The target was an anti-sigma factor antagonist from Bacillales.

Target sequence: MNLSVSVKEGENSNIAYVSGEVDVYTASKLKEALNPLAEQENKDLFVDLSDVEYIDSTGLGIFIGTLKITEKSGSRLKLKGLNDRVKRLFEITGLNEVIEIDGSKREEA

Starting antibody Fv, numbered sequentially along each chain: VH: QVQLVESGAEVKKPGSSVKVSCKASGGSDDFFIDSWVRQAPGRGLEWMGRFFPVIGKVNYAQNFPGRVTITADKSTSTVYMELRSLTSDDTAVYYCARGVFAITVDVWGQGTMVTVSS VL: AIRMTQSPSTLSASVGDRVTITCRASQTIDFFLAWYQQKPGKAPKLLIYDTKKLASGVPSRFSGSGSGTEFTLTISSLQPDDFATYYCQQVDDSGTITFGQGTRLEIK

Folding the sequences together gives this model.
């Protein structure tokens, strides 16, 4: 298994802890883990990517699909723990303008 | 599964404009980024710009300053590229292409030949 | 803008040969490097993305490698279907795409 997801559920939010690599071989497992959480009404979904070293373009598509689900359920999607390489991938694609990414805002003040 | 179909070939006079359409069918219309790439006869590929429909953002290549406009109609899943102030150097095949998140360009339209001659 | 320079510009080879095409960037780029194949009269076809990952349906005789400023496409045993023009492509931090000038692979 090159990908694992563990979930901490809360009253108003869930946190999904992702570890491993997100690519064409693991994307379906990530989608299956995140979709049920994103479908929960009025429960924000935080995805911690601190243990993810690599995401390819297939993996990026999973997060857009998750975002659309959270928009329908009235919830927020927030990513955090991106390393510099993964953060740059989101910046190159412009996904950081669409998906909220925690941690980058500390330097705006 | 996603197919991109472009508008038909055009013959244009110098100084005029051309507007090429690109309609997506099959698959998800939420694919993020549509690029325009041209290729003059016997020449290489030249990126012209991209449209990111989820945020409505457009980026243009620097070598077409002020001459390119990319727009979209979400209701018809169609993206348009307009190139203004045509010269004979603009004679080329114009491709629309859909890249996964602007990293690659992996689905291509059939190409639209635009010929600029008097 | 980052310039991408391919070498050689033209390559003559025989079926069964191992061929290597090089793409050099004017400055260090990330692993988001792709290779495309184009046959006359056809749209380009994605072969390799993220430096070394094969696109769907691409034969395993194709491989990609490299980092920093130098990247290669290798065809381990050339087949008749492989005679085409090959382009590398990068994307920079602003989302600007640049193609290499192309390498034409001809039958010897």

All structures and outcomes here were computer predictions, and none was measured at the bench.

The first candidate, VH V100I in CDR-H3, was predicted to be neutral. Valine only grazed target S57, and isoleucine did the same, so the extra carbon apparently found little to rest against. The starting design remained the parent sequence.

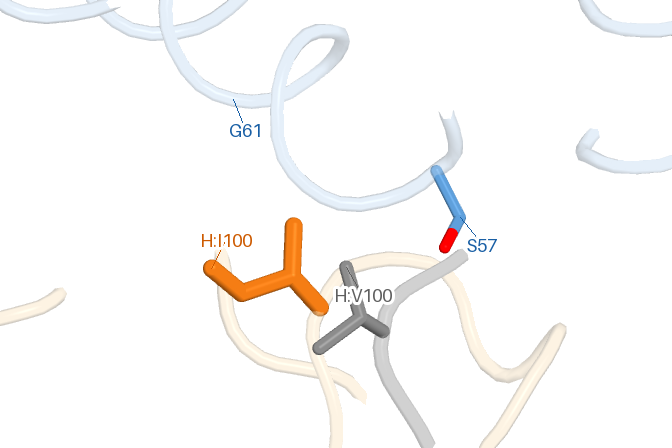
VH V100I near target S57 and G61, with the old side chain in gray, the new one in orange and target residues in blue. Only one of the repeated predictions is pictured each time, with dashes for its possible hydrogen bonds; the discussion ignores those that don't recur across predictions.

With VL F31D in CDR-L1, the modelled interface improved. Phenylalanine had rested against target Y54 and R85. Aspartate gave up Y54 but stayed against R85 and formed a salt bridge with it, which neighboring VL D30 ceased to do. Position 31 seemed a good place to meet that positive charge. The mutation entered the parent sequence.

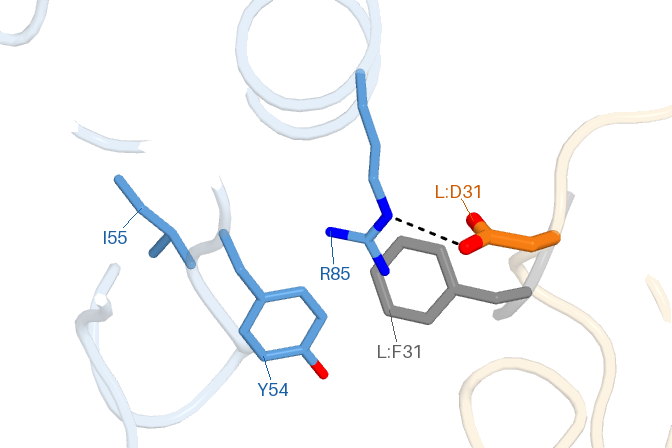
VL F31D with target Y54, I55 and R85.

VH V54M with VL D50M was predicted to be strongly deleterious and was discarded. The longer VH side chain reached target I64 more fully. In CDR-L2, however, aspartate's hydrogen bond to target Y54 and salt bridge to R85 gave way to simple packing on R85, and the pose shifted. Losing those polar links was the likelier cause, though the mutations were not tested separately.

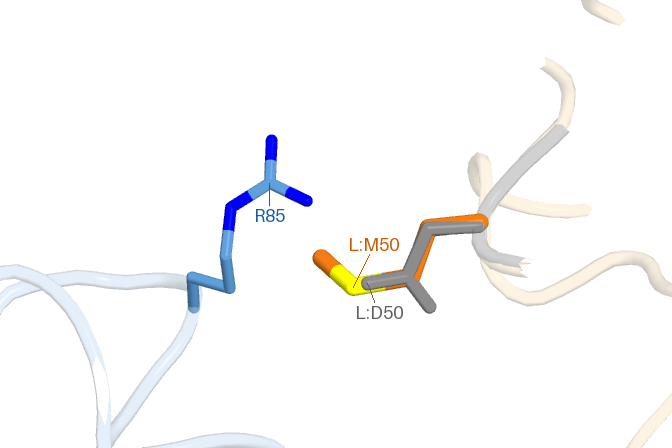
VL D50M near target R85, with the old binder laid onto the new pose.

The next candidate combined VH F101Q and VL K53R and was predicted to be beneficial. In CDR-H3, a ring lying on target G61 became a glutamine with a backbone-mediated hydrogen bond to target S57, while VH F31 settled onto target L60 and G61. Arginine retained lysine's packing on target Y54 and added a salt bridge to E21, plausibly through its longer reach. Either mutation could have driven the gain, and both joined the parent sequence.

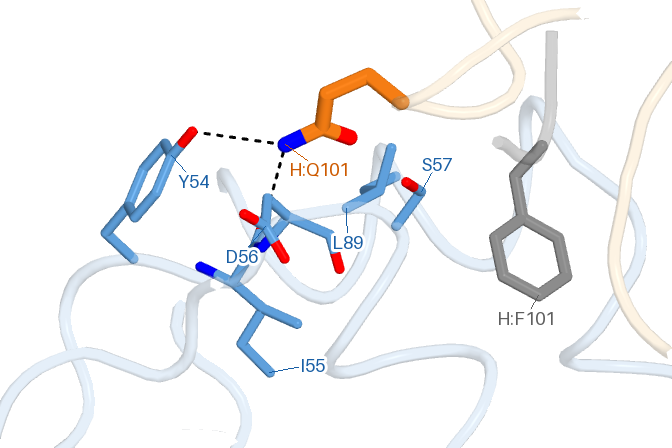
VH F101Q among target Y54, I55, D56, S57 and L89, with the old binder laid onto the new pose.

VH K57N with VL D92S left the modelled interface about the same. Asparagine lost lysine's salt bridge to target E97 and found no stable substitute. VL position 92 had only brushed target R88 and I92, and serine still brushed I92. The E97 bridge therefore appeared dispensable, but neither mutation was adopted.

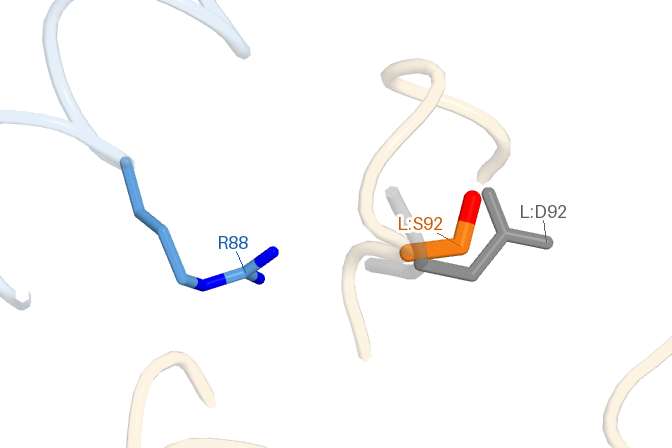
VL D92S beside target R88.

Pairing VH D30E with VL G95Y was also expected to make little difference. Glutamate preserved the salt bridge to target K68. Tyrosine packed against target I92, which glycine had hardly reached, but VH R50 lost its hydrogen bond to the I92 backbone, perhaps offsetting the gain. The parent sequence stood.

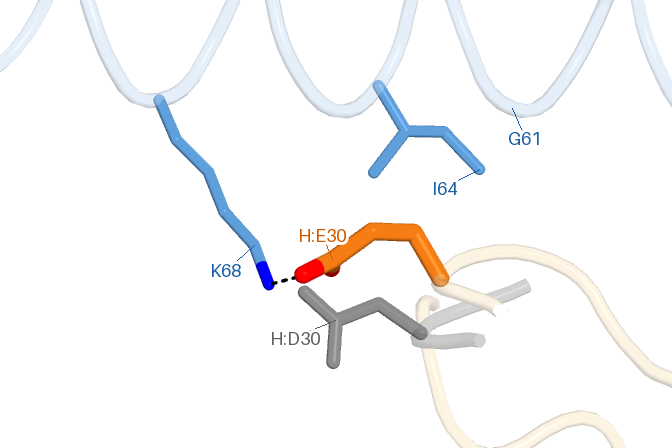
VH D30E with target G61, I64 and K68.

The modelled interface deteriorated with VL Y49F and VL R53W, which were dropped. Framework position 49 made only glancing contacts before and after. Tryptophan at 53 hydrogen-bonded to target Y54 but gave up arginine's packing there and its salt bridge to E21, and VL D50 no longer packed on Y54 either. An uncharged ring seemed a poor exchange for arginine near this acidic residue.

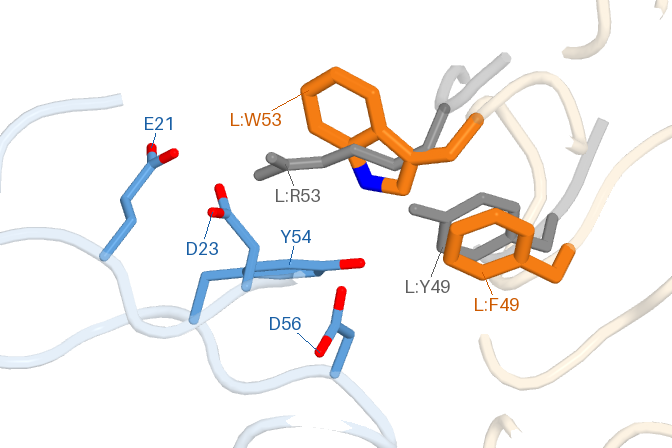
VL R53W and Y49F with target E21, D23, Y54 and D56.

VH A102L with VL D50I was expected to hurt badly. Leucine packed against target D56, S57, L60 and T93, where alanine had only skimmed S57. Isoleucine stayed against target Y54 but could supply neither the hydrogen bond to it nor the salt bridge to R85. Bridges to target K68 and E97 also vanished, as did VH I103's packing on L89. The added bulk evidently did not make up for these losses, and the candidate was set aside.

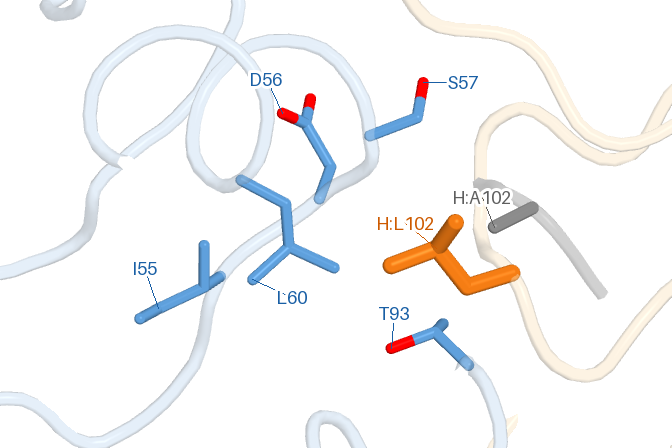
VH A102L among target I55, D56, S57, L60 and T93.

For VH Q101L with VL R53F, the prediction was deleterious. Leucine traded the hydrogen bond with target S57 for packing on T58, and VH F31 came off target L60 and G61. Phenylalanine lay against target Y54 and D56 but could not pair with E21. This largely undid the polar contacts gained with Q101 and R53, and the parent sequence was retained.

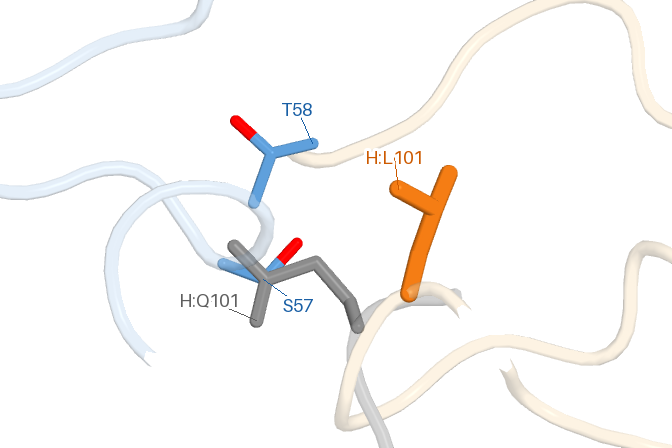
VH Q101L near target S57 and T58, with the old binder laid onto the new pose.

Combining VH D30Y with VL F32D made the modelled interface deteriorate, so neither was kept. Tyrosine lost the salt bridge to target K68 and held no lasting contact. VL F32 had spread across target R85, R88, L89 and I92, whereas aspartate offered only a bridge to R88. Unlike its neighbor at 31, this ring covered hydrophobic side chains, which probably made it harder to replace with a charge.

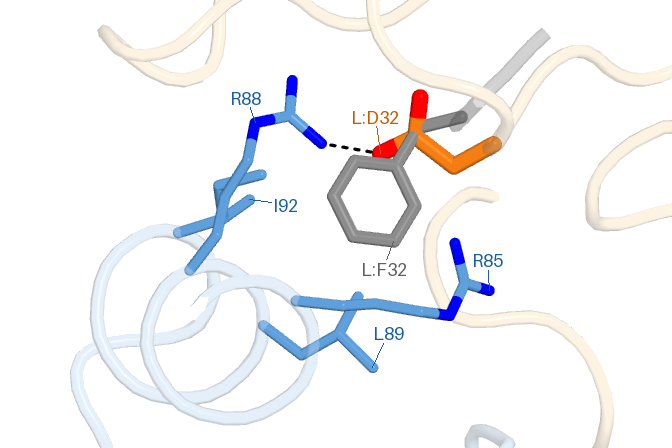
VL F32D with target R85, R88, L89 and I92.

VL D30L together with VL D93S was expected to help. Both aspartates had formed salt bridges with target R88, and leucine and serine simply packed against it. The contacts did not readily explain the gain, although thinning a cluster of acidic residues may have eased repulsion or the cost of shedding water. Both mutations were carried into the parent sequence.

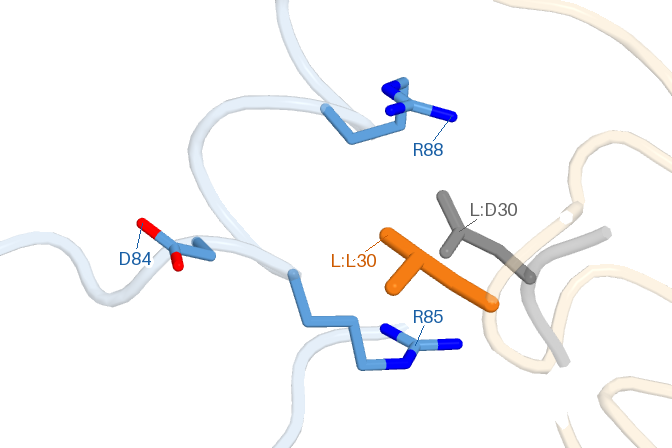
VL D30L near target D84, R85 and R88.

The candidate bearing VH F31N and VL G95K was predicted to be deleterious and went no further. VH F31 had covered target S57, L60, G61 and I64, while asparagine only grazed the last two. VH A102 also lost its hydrogen bond to S57. Lysine gained packing on target I92 and a bridge to E97, apparently too little to compensate for uncovering that mostly nonpolar helix face.

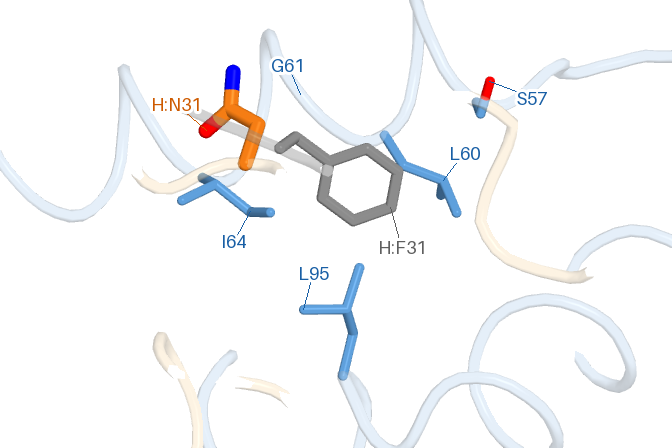
VH F31N with target S57, L60, G61, I64 and L95.

VH V100I with VH A102S was neutral in the prediction, leaving the parent sequence unchanged. By this stage both positions made backbone-mediated hydrogen bonds with target S57. Serine preserved the bond at 102, while isoleucine at 100 made only light contact with S57 and T58. These modest increases in size seemed tolerable without adding anything useful.

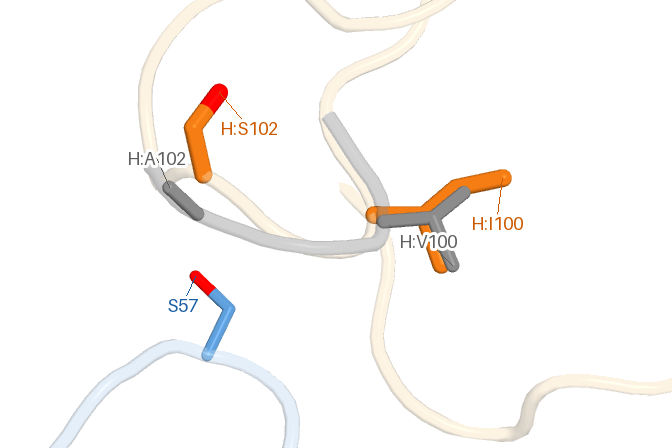
VH V100I and A102S beside target S57.

With VH I55T and VL D50G, the modelled interface deteriorated sharply, and the pair was rejected. The smaller, more polar threonine loosened isoleucine's packing on target G94 and V98. Glycine removed the steady contacts with target Y54 and R85 altogether. Both losses may have mattered, but a large decline again accompanied the removal of VL D50.

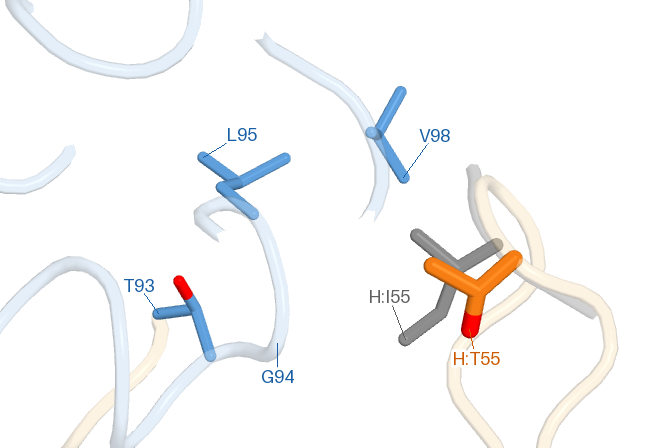
VH I55T with target T93, G94, L95 and V98.

VH A102L with VL L30D was expected to hurt and was not adopted. Leucine kept the hydrogen bond to target S57 and packed on S57, L60 and T93, but VH F31 lost its hold on S57 and L60, suggesting competition for space. Aspartate restored the bridge to target R88 without rescuing the candidate. How much each mutation cost remained unresolved.

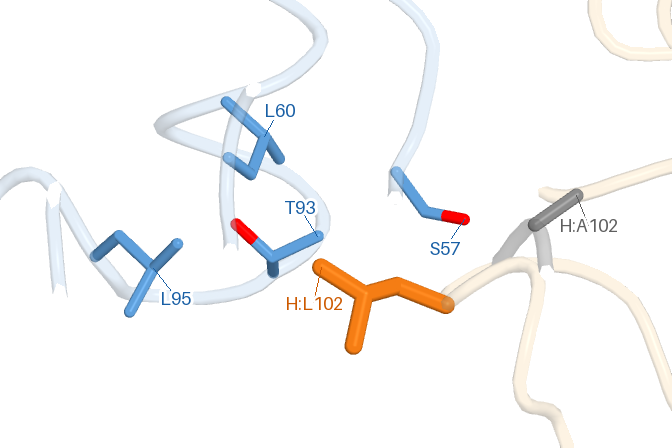
VH A102L among target S57, L60, T93 and L95, with the old binder laid onto the new pose.

The best design carried VH F101Q and VL D30L, F31D, K53R and D93S. Its modelled interface was far better than the starting one, though predicted with only moderate confidence.

Final sequence: VH: QVQLVESGAEVKKPGSSVKVSCKASGGSDDFFIDSWVRQAPGRGLEWMGRFFPVIGKVNYAQNFPGRVTITADKSTSTVYMELRSLTSDDTAVYYCARGVQAITVDVWGQGTMVTVSS VL: AIRMTQSPSTLSASVGDRVTITCRASQTILDFLAWYQQKPGKAPKLLIYDTKRLASGVPSRFSGSGSGTEFTLTISSLQPDDFATYYCQQVDSSGTITFGQGTRLEIK

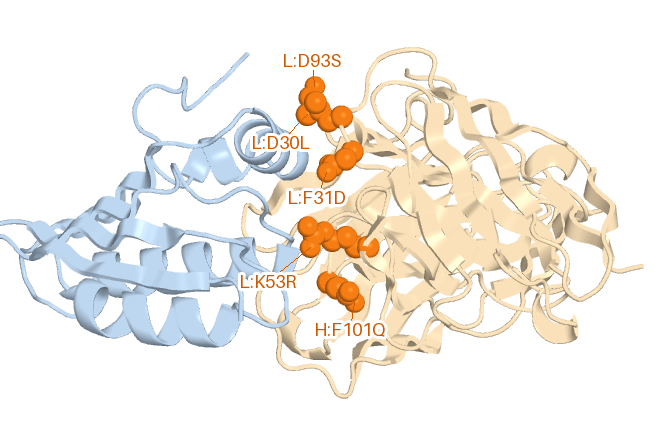
The final complex, with the target in pale blue, the binder in pale orange and side chains differing from the start as orange spheres.

Overall, the predictions favored precisely placed polar groups beside hydrophobic cover. Aspartates at VL 31 and 50 met target R85, with D50 also hydrogen-bonding to Y54, and VL R53 reached target E21. In CDR-H3, glutamine at VH 101 and a small residue at 102 suited hydrogen bonding with target S57. Aromatic rings at VH 31 and VL 32 covered the target's L60–I64 and R85–I92 helix faces, while VH I55 lay on G94 and V98. Target R88 was better served by uncharged residues at VL 30 and 93, taken together, than by salt bridges.

The predictions most strongly disfavored candidates that replaced VL D50. They also went against those with an aromatic residue at VL 53, leucine at VH 101 or 102, or a small polar residue in place of VH F31, VH I55 or VL F32. Each of those mutations came with a partner, so these cautions remained inferences.